The target was the plasmid stabilization system protein from Hyphomicrobiales.

Target sequence: MIRFTPEAATELEDVLRYLAAHSPEGARNVGARIRQVLSNLSEYPLTGMRTSLEPMRRVAVTPYPYLIFYLPGDDEIIVVGIRHAARDPSSMPDQL

Starting antibody Fv: VH: QVQLVQSGAEVKKPGASVKVSCKASGYTFTSSYIHWVRQAPGQGLEWMGRINARNGVTKYAPRLQDRVTMTRDTSTSTVYMELSSLRSEDTAVYYCARSKIGISLTIDYWGQGTTVTVSS VL: DVVMTQSPLSLPVTLGQPASISCKSSQSLNFPGLYDNLNWFQQRPGQSPRRLIYEASNRSSGVPDRFSGSGSGTDFTLKISRVEAEDVGVYYCMQLLHSPGTFGQGTRLEIK

Structure prediction before any mutation:
């Protein structure tokens, strides 16, 4: 089960909207890859890399330059952020 | 070929318990939820809860959570639903149903149903 | 609980004519930017339910293309472009985004 914080939901919508304005096919491909990554996390919640803010983990949306930040759980996973990997490090959810 | 095969019809008295089985085949059992849905005679569908076949974690409808227990046996690919303290209004057809574990939960296959009759 | 409200509850239709069933949810079924968690099921007399549509508009394998789903957020529609005799039964919308999962009341489709 996957849930989004309101902030993460807005971030996902913004990413896909931005991509669609520049490349509709790119938006579809990135969206499809995000679905695959999130579906895998639903089944295997601990496959993401640990972050400095326990219990937060992150996973790459390979081959695209996006990171998904989430809180793992036995029943549900909470997505807390979606960031472009080349963005300012100070904007990442695990920034101390 | 995905199949969900349920145990046979049950007749129970008020206050008893019933345990219905659901045997899955044709897919990876531990990559799915099994849901239980019931339907009283002439009525609509009521979701009772789900069990994660991999880790056994359950989620129950709040209205039933004090009386329903779901378990699974990965060695036989079987899920069990037990409903206790039966009342006449628990008379229904009970279905097991599958959804894949993933981002988009949707029931894609249903068992044949098990009729449970609760009468004095 | 998310309340799923179907209309109409009874739907008599002439063979070969279109049919339309509405489902409204008390909360948004949008999984942000990706899909809407709205499912349609058909239950023929004496049978188990069968999935017709998932994610609001995706037709299940083996479902005839005369069935289509549309809508988003809280307002959804199932359409049958040309009703056939085999379409008799009860149609349910359902959501599994919010716990507990909830169904609409059902729409009974009959040939008049």

All structures and binding outcomes described here were predicted by computation, and none was measured.

The first trial made H:Arg54→Lys in CDR-H2 (H: and L: mark the antibody's heavy and light chains, target residues have no prefix, and each chain is numbered sequentially). The arginine lay against Glu43 and Tyr44, forming a salt bridge with one and a hydrogen bond with the other. Predicted affinity stayed about the same, so the starting design remained the baseline. Lysine made only a hydrogen bond to the Glu43 backbone, suggesting that arginine's particular contacts were dispensable.

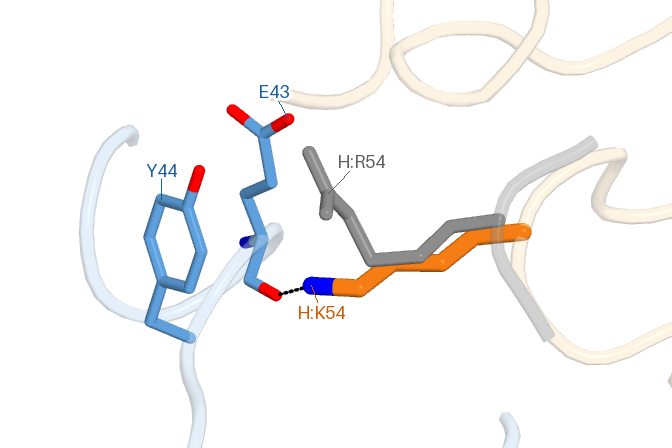
H:Arg54→Lys beside Glu43 and Tyr44, with the old side chain gray, the new one orange and target residues blue. The close-ups each come from a single predicted structure, whose polar contacts are dashed; the text goes by what most predictions agree on, which may be fewer bonds.

Trial 2 made L:Leu34→Trp in CDR-L1, where leucine rested on the helical residues Leu12, Gly31 and Arg35. With tryptophan installed, the antibody was predicted to be an inferior binder. The ring kept Leu12 and Arg35 and exchanged Gly31 for Ile34 and Leu38. It reached more hydrophobic residues, but its bulk probably fitted less well.

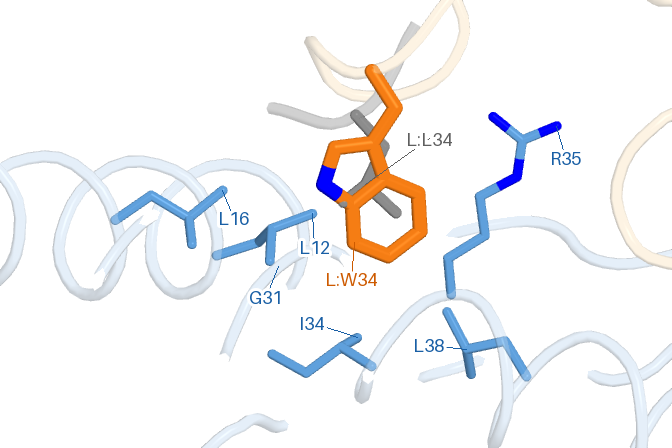
L:Leu34→Trp among Leu12, Gly31, Ile34, Arg35 and Leu38.

Trial 3 combined H:Ile103→Gln in CDR-H3 with L:Pro32→Arg in CDR-L1. The isoleucine touched Leu38 and hydrogen-bonded through its backbone to Ser39, while the proline sat against Phe4, Ala9 and Glu13. The prediction for the pair was strongly unfavorable. No reliable binding arrangement emerged, leaving the new contacts unknown. Putting polar groups against largely nonpolar surfaces may have been costly, but neither mutation could be blamed individually.

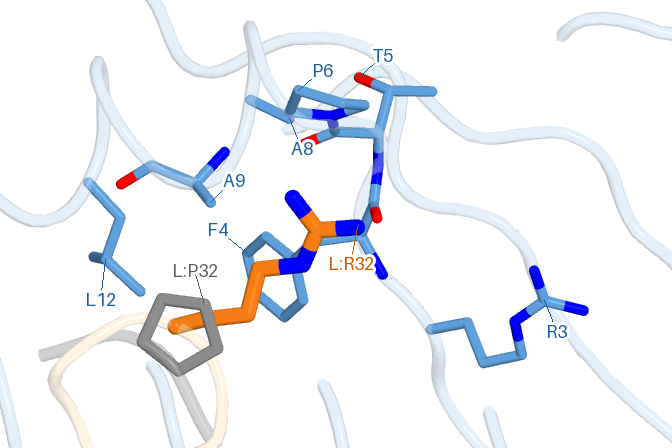
L:Pro32→Arg laid onto the baseline's pose, near Phe4, Ala9 and Leu12.

Trial 4 made L:Pro32→Ala, replacing the same proline against Phe4, Ala9 and Glu13. This mutation helped computed binding and entered the baseline. Alanine kept Phe4 and Ala9 but released Glu13, and H:Arg54 no longer leaned on Tyr44. A smaller side chain, or a backbone freed from the proline ring, may have let the loop settle more comfortably.

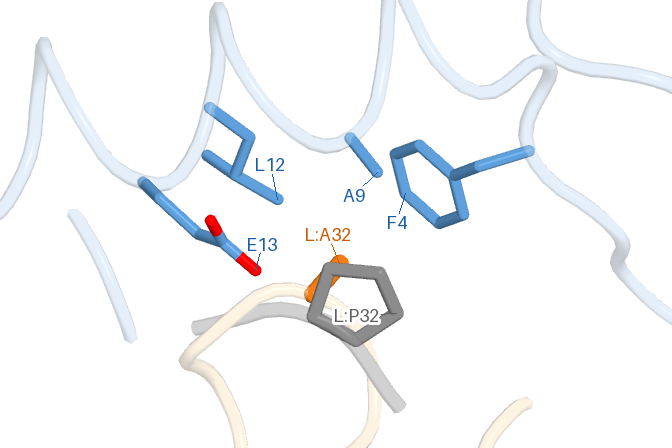
L:Pro32→Ala with Phe4, Ala9, Leu12 and Glu13.

Trial 5 paired H:Asn55→Arg in CDR-H2 with L:Ser99→Leu in CDR-L3. The asparagine hydrogen-bonded to the Asp74 backbone, and the serine only grazed Arg3. Modeling suggested that the antibody gained affinity, and both mutations were carried forward. Arginine bonded to the backbones of Glu43 and Asp74 and lay along Pro45 and Asp74, while leucine covered Met1. H:Arg50 also met Met1, and H:Ile103 reached Ile2. A positive charge near acidic residues and a nonpolar group on methionine both made chemical sense, though their contributions were not separated.

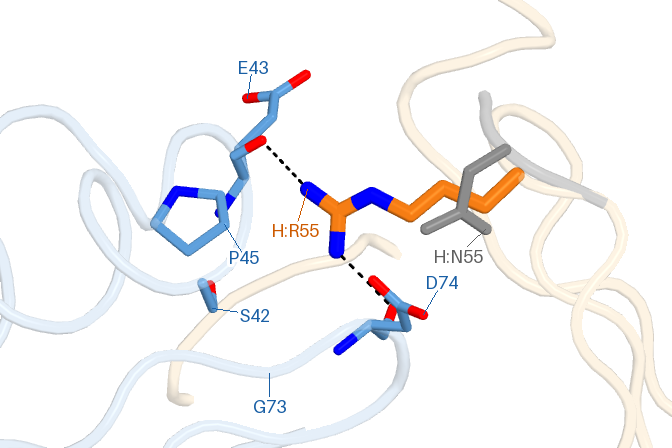
H:Asn55→Arg near Glu43, Pro45 and Asp74.

Trial 6 made H:Ser31→Arg in CDR-H1, where serine hydrogen-bonded to Glu43. With this change, affinity was expected to increase, and the variant became the baseline. Arginine formed a salt bridge with Glu43. Elsewhere, H:Asn52 gained a hydrogen bond to Asp75, while H:Arg50 left Met1 and H:Arg55 lost its bond to the Glu43 backbone. The new charge pairing was the likely benefit.

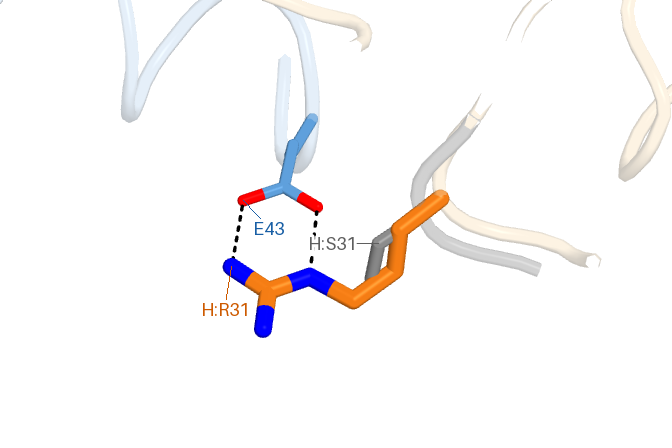
H:Ser31→Arg beside Glu43.

Trial 7 made L:Gly33→Lys in CDR-L1, at a glycine that lightly brushed Glu13 and Leu16. With lysine in place, the antibody was modeled as a far poorer binder. Lysine lay against Glu13 without forming a salt bridge, and L:Ala32 lost Ala9. Adding a side chain probably disturbed the loop's fit despite the complementary charge.

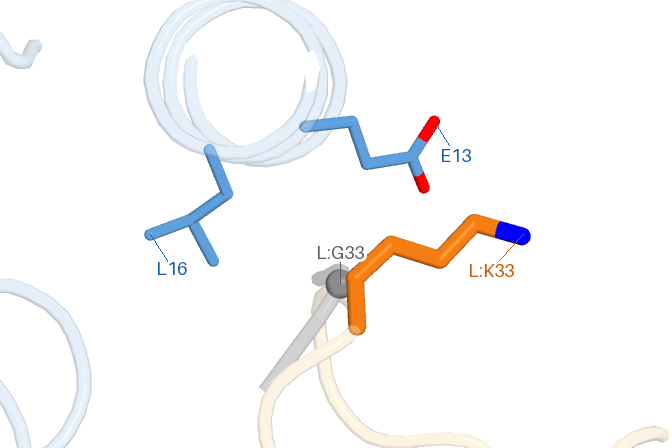
L:Gly33→Lys with Glu13 and Leu16.

Trial 8 made L:Glu55→Asp in CDR-L2, shortening a side chain that formed a salt bridge with Arg35. The computed effect was highly unfavorable. Aspartate kept the bridge, L:Leu34 gained contact with Ile34 and L:Tyr35 with Arg35, and H:Asn52 lost its bond to Asp75. The shorter reach may have shifted the antibody, but the contacts did not explain so large a loss.

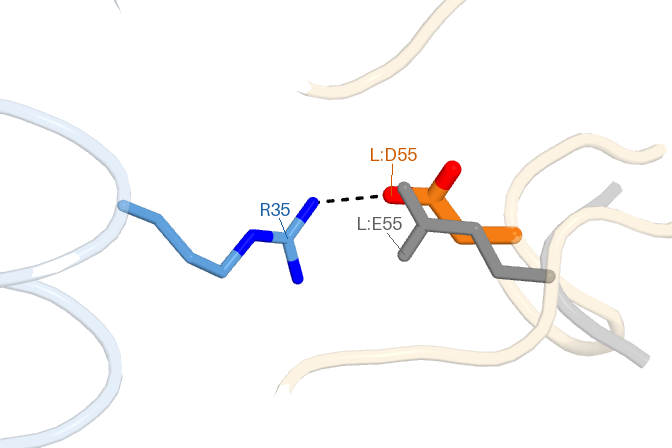
L:Glu55→Asp beside Arg35.

Trial 9 made H:Ile103→Val. In this baseline, isoleucine touched Ile2, Arg35 and Leu38, with its backbone bonded to Ser39. The mutation neither helped nor hurt predicted binding appreciably and was not kept. Valine preserved all these contacts, so a slightly smaller branched hydrophobic residue apparently sufficed.

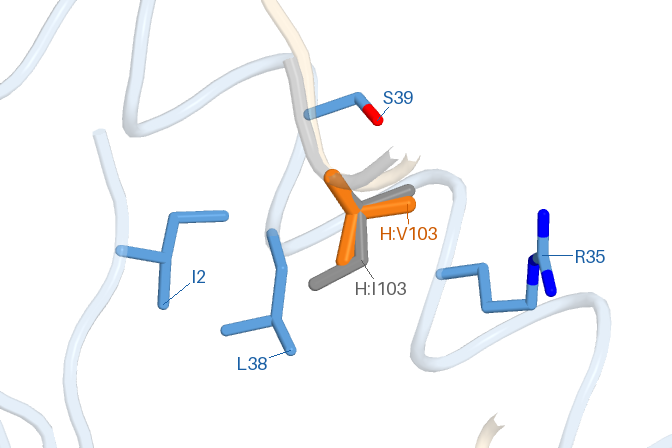
H:Ile103→Val among Ile2, Arg35, Leu38 and Ser39.

Trial 10 made L:Ala32→Tyr, where alanine rested on Phe4 and Ala9. Modeling indicated a large loss of affinity. Tyrosine touched the same residues, but H:Arg50 and H:Asn52 lost their bonds to Asp75, and H:Gly102 lost its backbone hydrogen bond to Ser42. Accommodating the large ring probably displaced the heavy chain's contacts.

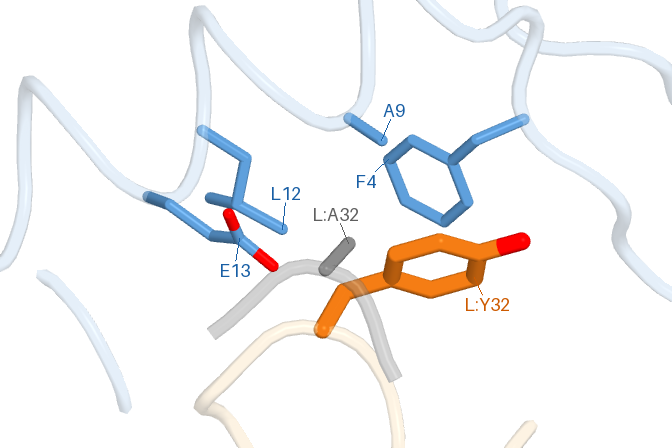
L:Ala32→Tyr with Phe4, Ala9, Leu12 and Glu13.

Trial 11 combined H:Gly102→Val in CDR-H3 with L:Gly33→Asp. The first glycine bonded through its backbone to Ser42, and the second skimmed Glu13 and Leu16. With both replaced, affinity was expected to fall sharply. Valine lay against Ser39, while aspartate brought its negative charge close to Glu13. H:Tyr33 lost its bond to the Met1 backbone, H:Asn52 its bond to Asp75, and L:Ala32 its contact with Ala9. Charge repulsion or lost backbone freedom could have contributed, but the mutations' effects could not be told apart.

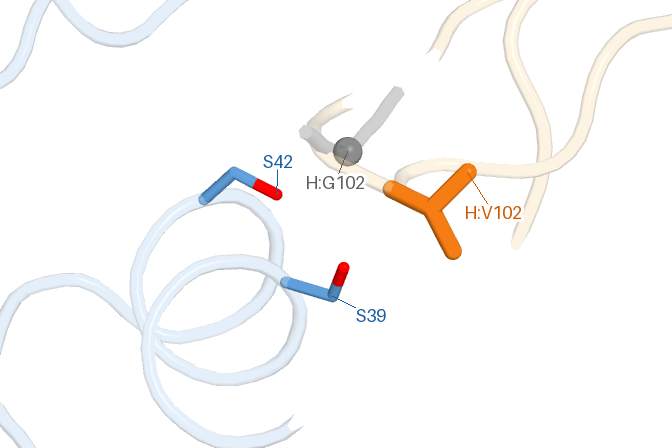
H:Gly102→Val near Ser39 and Ser42.

Trial 12 made H:Ser104→Tyr in CDR-H3, where serine scarcely reached Arg35. Carrying tyrosine, the antibody was predicted to bind much more weakly. The ring only grazed Arg35 and Ser39, and neighboring H:Ile103 lost its backbone bond to Ser39. The added bulk seemed to unsettle the loop while offering little packing in return.

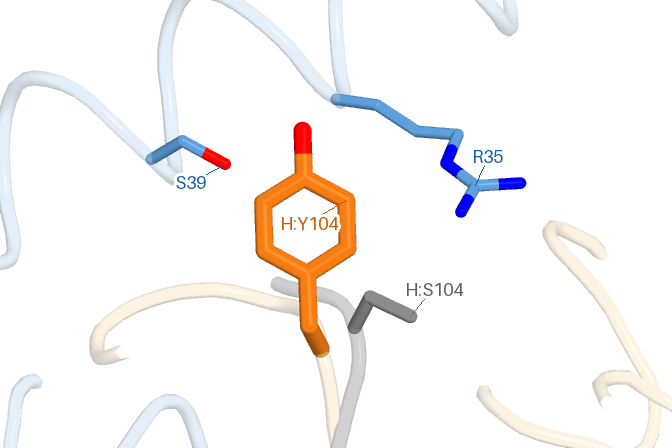
H:Ser104→Tyr near Arg35 and Ser39.

Trial 13 made H:Ile101→Lys in CDR-H3, replacing a side chain that lay across Ser42 and Glu43. The predicted effect was roughly neutral, and the baseline stood. Lysine made only glancing contact with both. H:Arg31 gained packing against Glu43, while H:Arg55 lost its bond to Asp74 and L:Leu99 left Met1. A positive charge near Glu43 may have offset these losses.

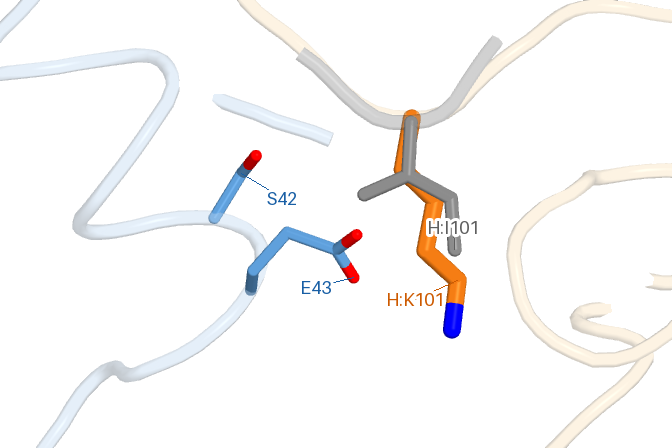
H:Ile101→Lys beside Ser42 and Glu43.

Trial 14 made H:Ser104→Val, again at the serine on the edge of Arg35. This mutation hurt computed binding. Valine hardly touched Arg35 either, and the bonds from H:Gly102 to Ser42 and H:Asn52 to Asp75 disappeared. As with tyrosine, the result suggested that the small, polar serine mattered for loop shape.

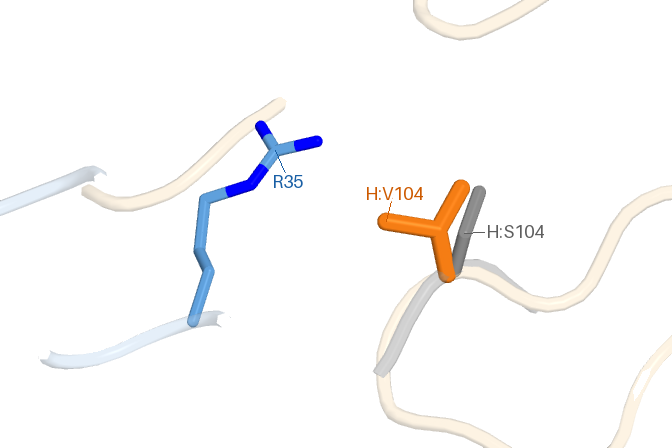
H:Ser104→Val near Arg35.

Trial 15 joined L:Ala32→Glu with L:Leu34→Trp. The alanine contacted Phe4 and Ala9, and the leucine Leu12 and Arg35. Modeling suggested a steep drop in affinity, with the antibody in a different pose. Glutamate now touched Thr51 and formed a salt bridge with Arg58, while tryptophan met Phe69, Arg83, His84 and Arg87. These contacts more likely reflected a poor fit at the original site than a useful alternative.

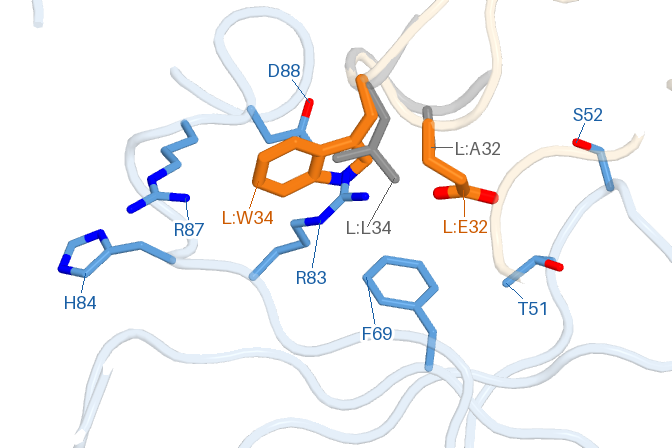
L:Ala32→Glu and L:Leu34→Trp near Thr51, Phe69, Arg83, His84 and Arg87, with the old binder laid onto the new pose.

Trial 16 made L:Gly33→His, at the glycine just within reach of Glu13 and Leu16. On this substitution, predicted affinity decreased greatly. Histidine lay against Glu13 and hydrogen-bonded to it, but L:Ala32 lost Ala9 and H:Asn52 lost its bond to Asp75. Every variant replacing this glycine had lost the Ala9 contact, which pointed to a constraint of space or backbone shape regardless of charge.

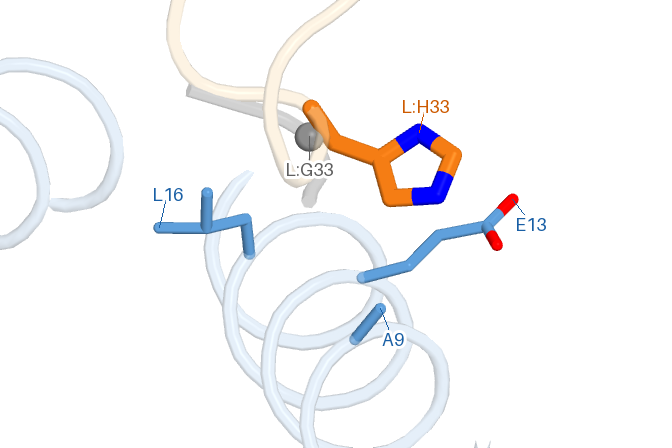
L:Gly33→His with Ala9, Glu13 and Leu16.

The best design overall was the baseline set in trial 6, carrying H:Ser31→Arg, H:Asn55→Arg, L:Pro32→Ala and L:Ser99→Leu. It was predicted to bind far better than the start, and its interface was modeled with confidence.

Final design: VH: QVQLVQSGAEVKKPGASVKVSCKASGYTFTRSYIHWVRQAPGQGLEWMGRINARRGVTKYAPRLQDRVTMTRDTSTSTVYMELSSLRSEDTAVYYCARSKIGISLTIDYWGQGTTVTVSS VL: DVVMTQSPLSLPVTLGQPASISCKSSQSLNFAGLYDNLNWFQQRPGQSPRRLIYEASNRSSGVPDRFSGSGSGTDFTLKISRVEAEDVGVYYCMQLLHLPGTFGQGTRLEIK

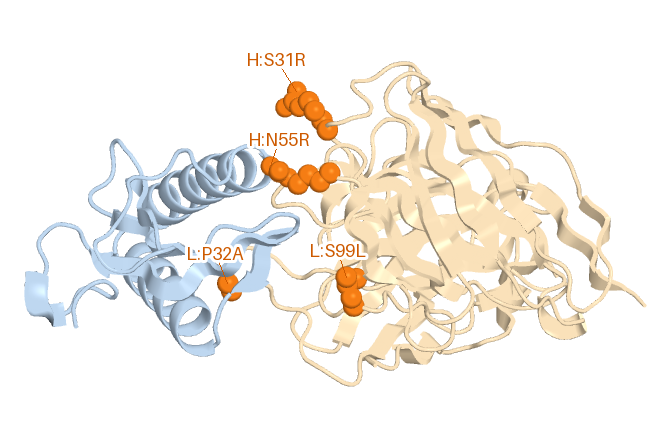
The final complex, with the target pale blue, the binder pale orange and side chains that differ from the start shown as orange spheres.

Against this target's acidic patch, the predictions favored positive and hydrogen-bonding side chains: H:Arg31 and H:Arg54 at Glu43, H:Arg55 at Asp74, H:Tyr33, H:Arg50 and H:Asn52 at Asp75, and H:Lys59 at Glu76. Lysine served about equally well in place of H:Arg54 or H:Ile101. Along the first strand and the helices, they favored nonpolar residues: H:Leu105 and L:Leu99 on Met1, L:Phe31 on Ile2 and Phe4, H:Ile103 or a valine on Ile2 and Leu38, and L:Leu34 on Leu12 and Arg35. For the salt bridge to Arg35, they preferred L:Glu55 to the shorter aspartate.

The predictions also favored keeping L:Ala32, L:Gly33 and H:Ser104 small, and possibly H:Gly102, which was changed only in a pair. The main thing to avoid was extra bulk at these positions or at L:Leu34, even where a larger side chain offered new contacts.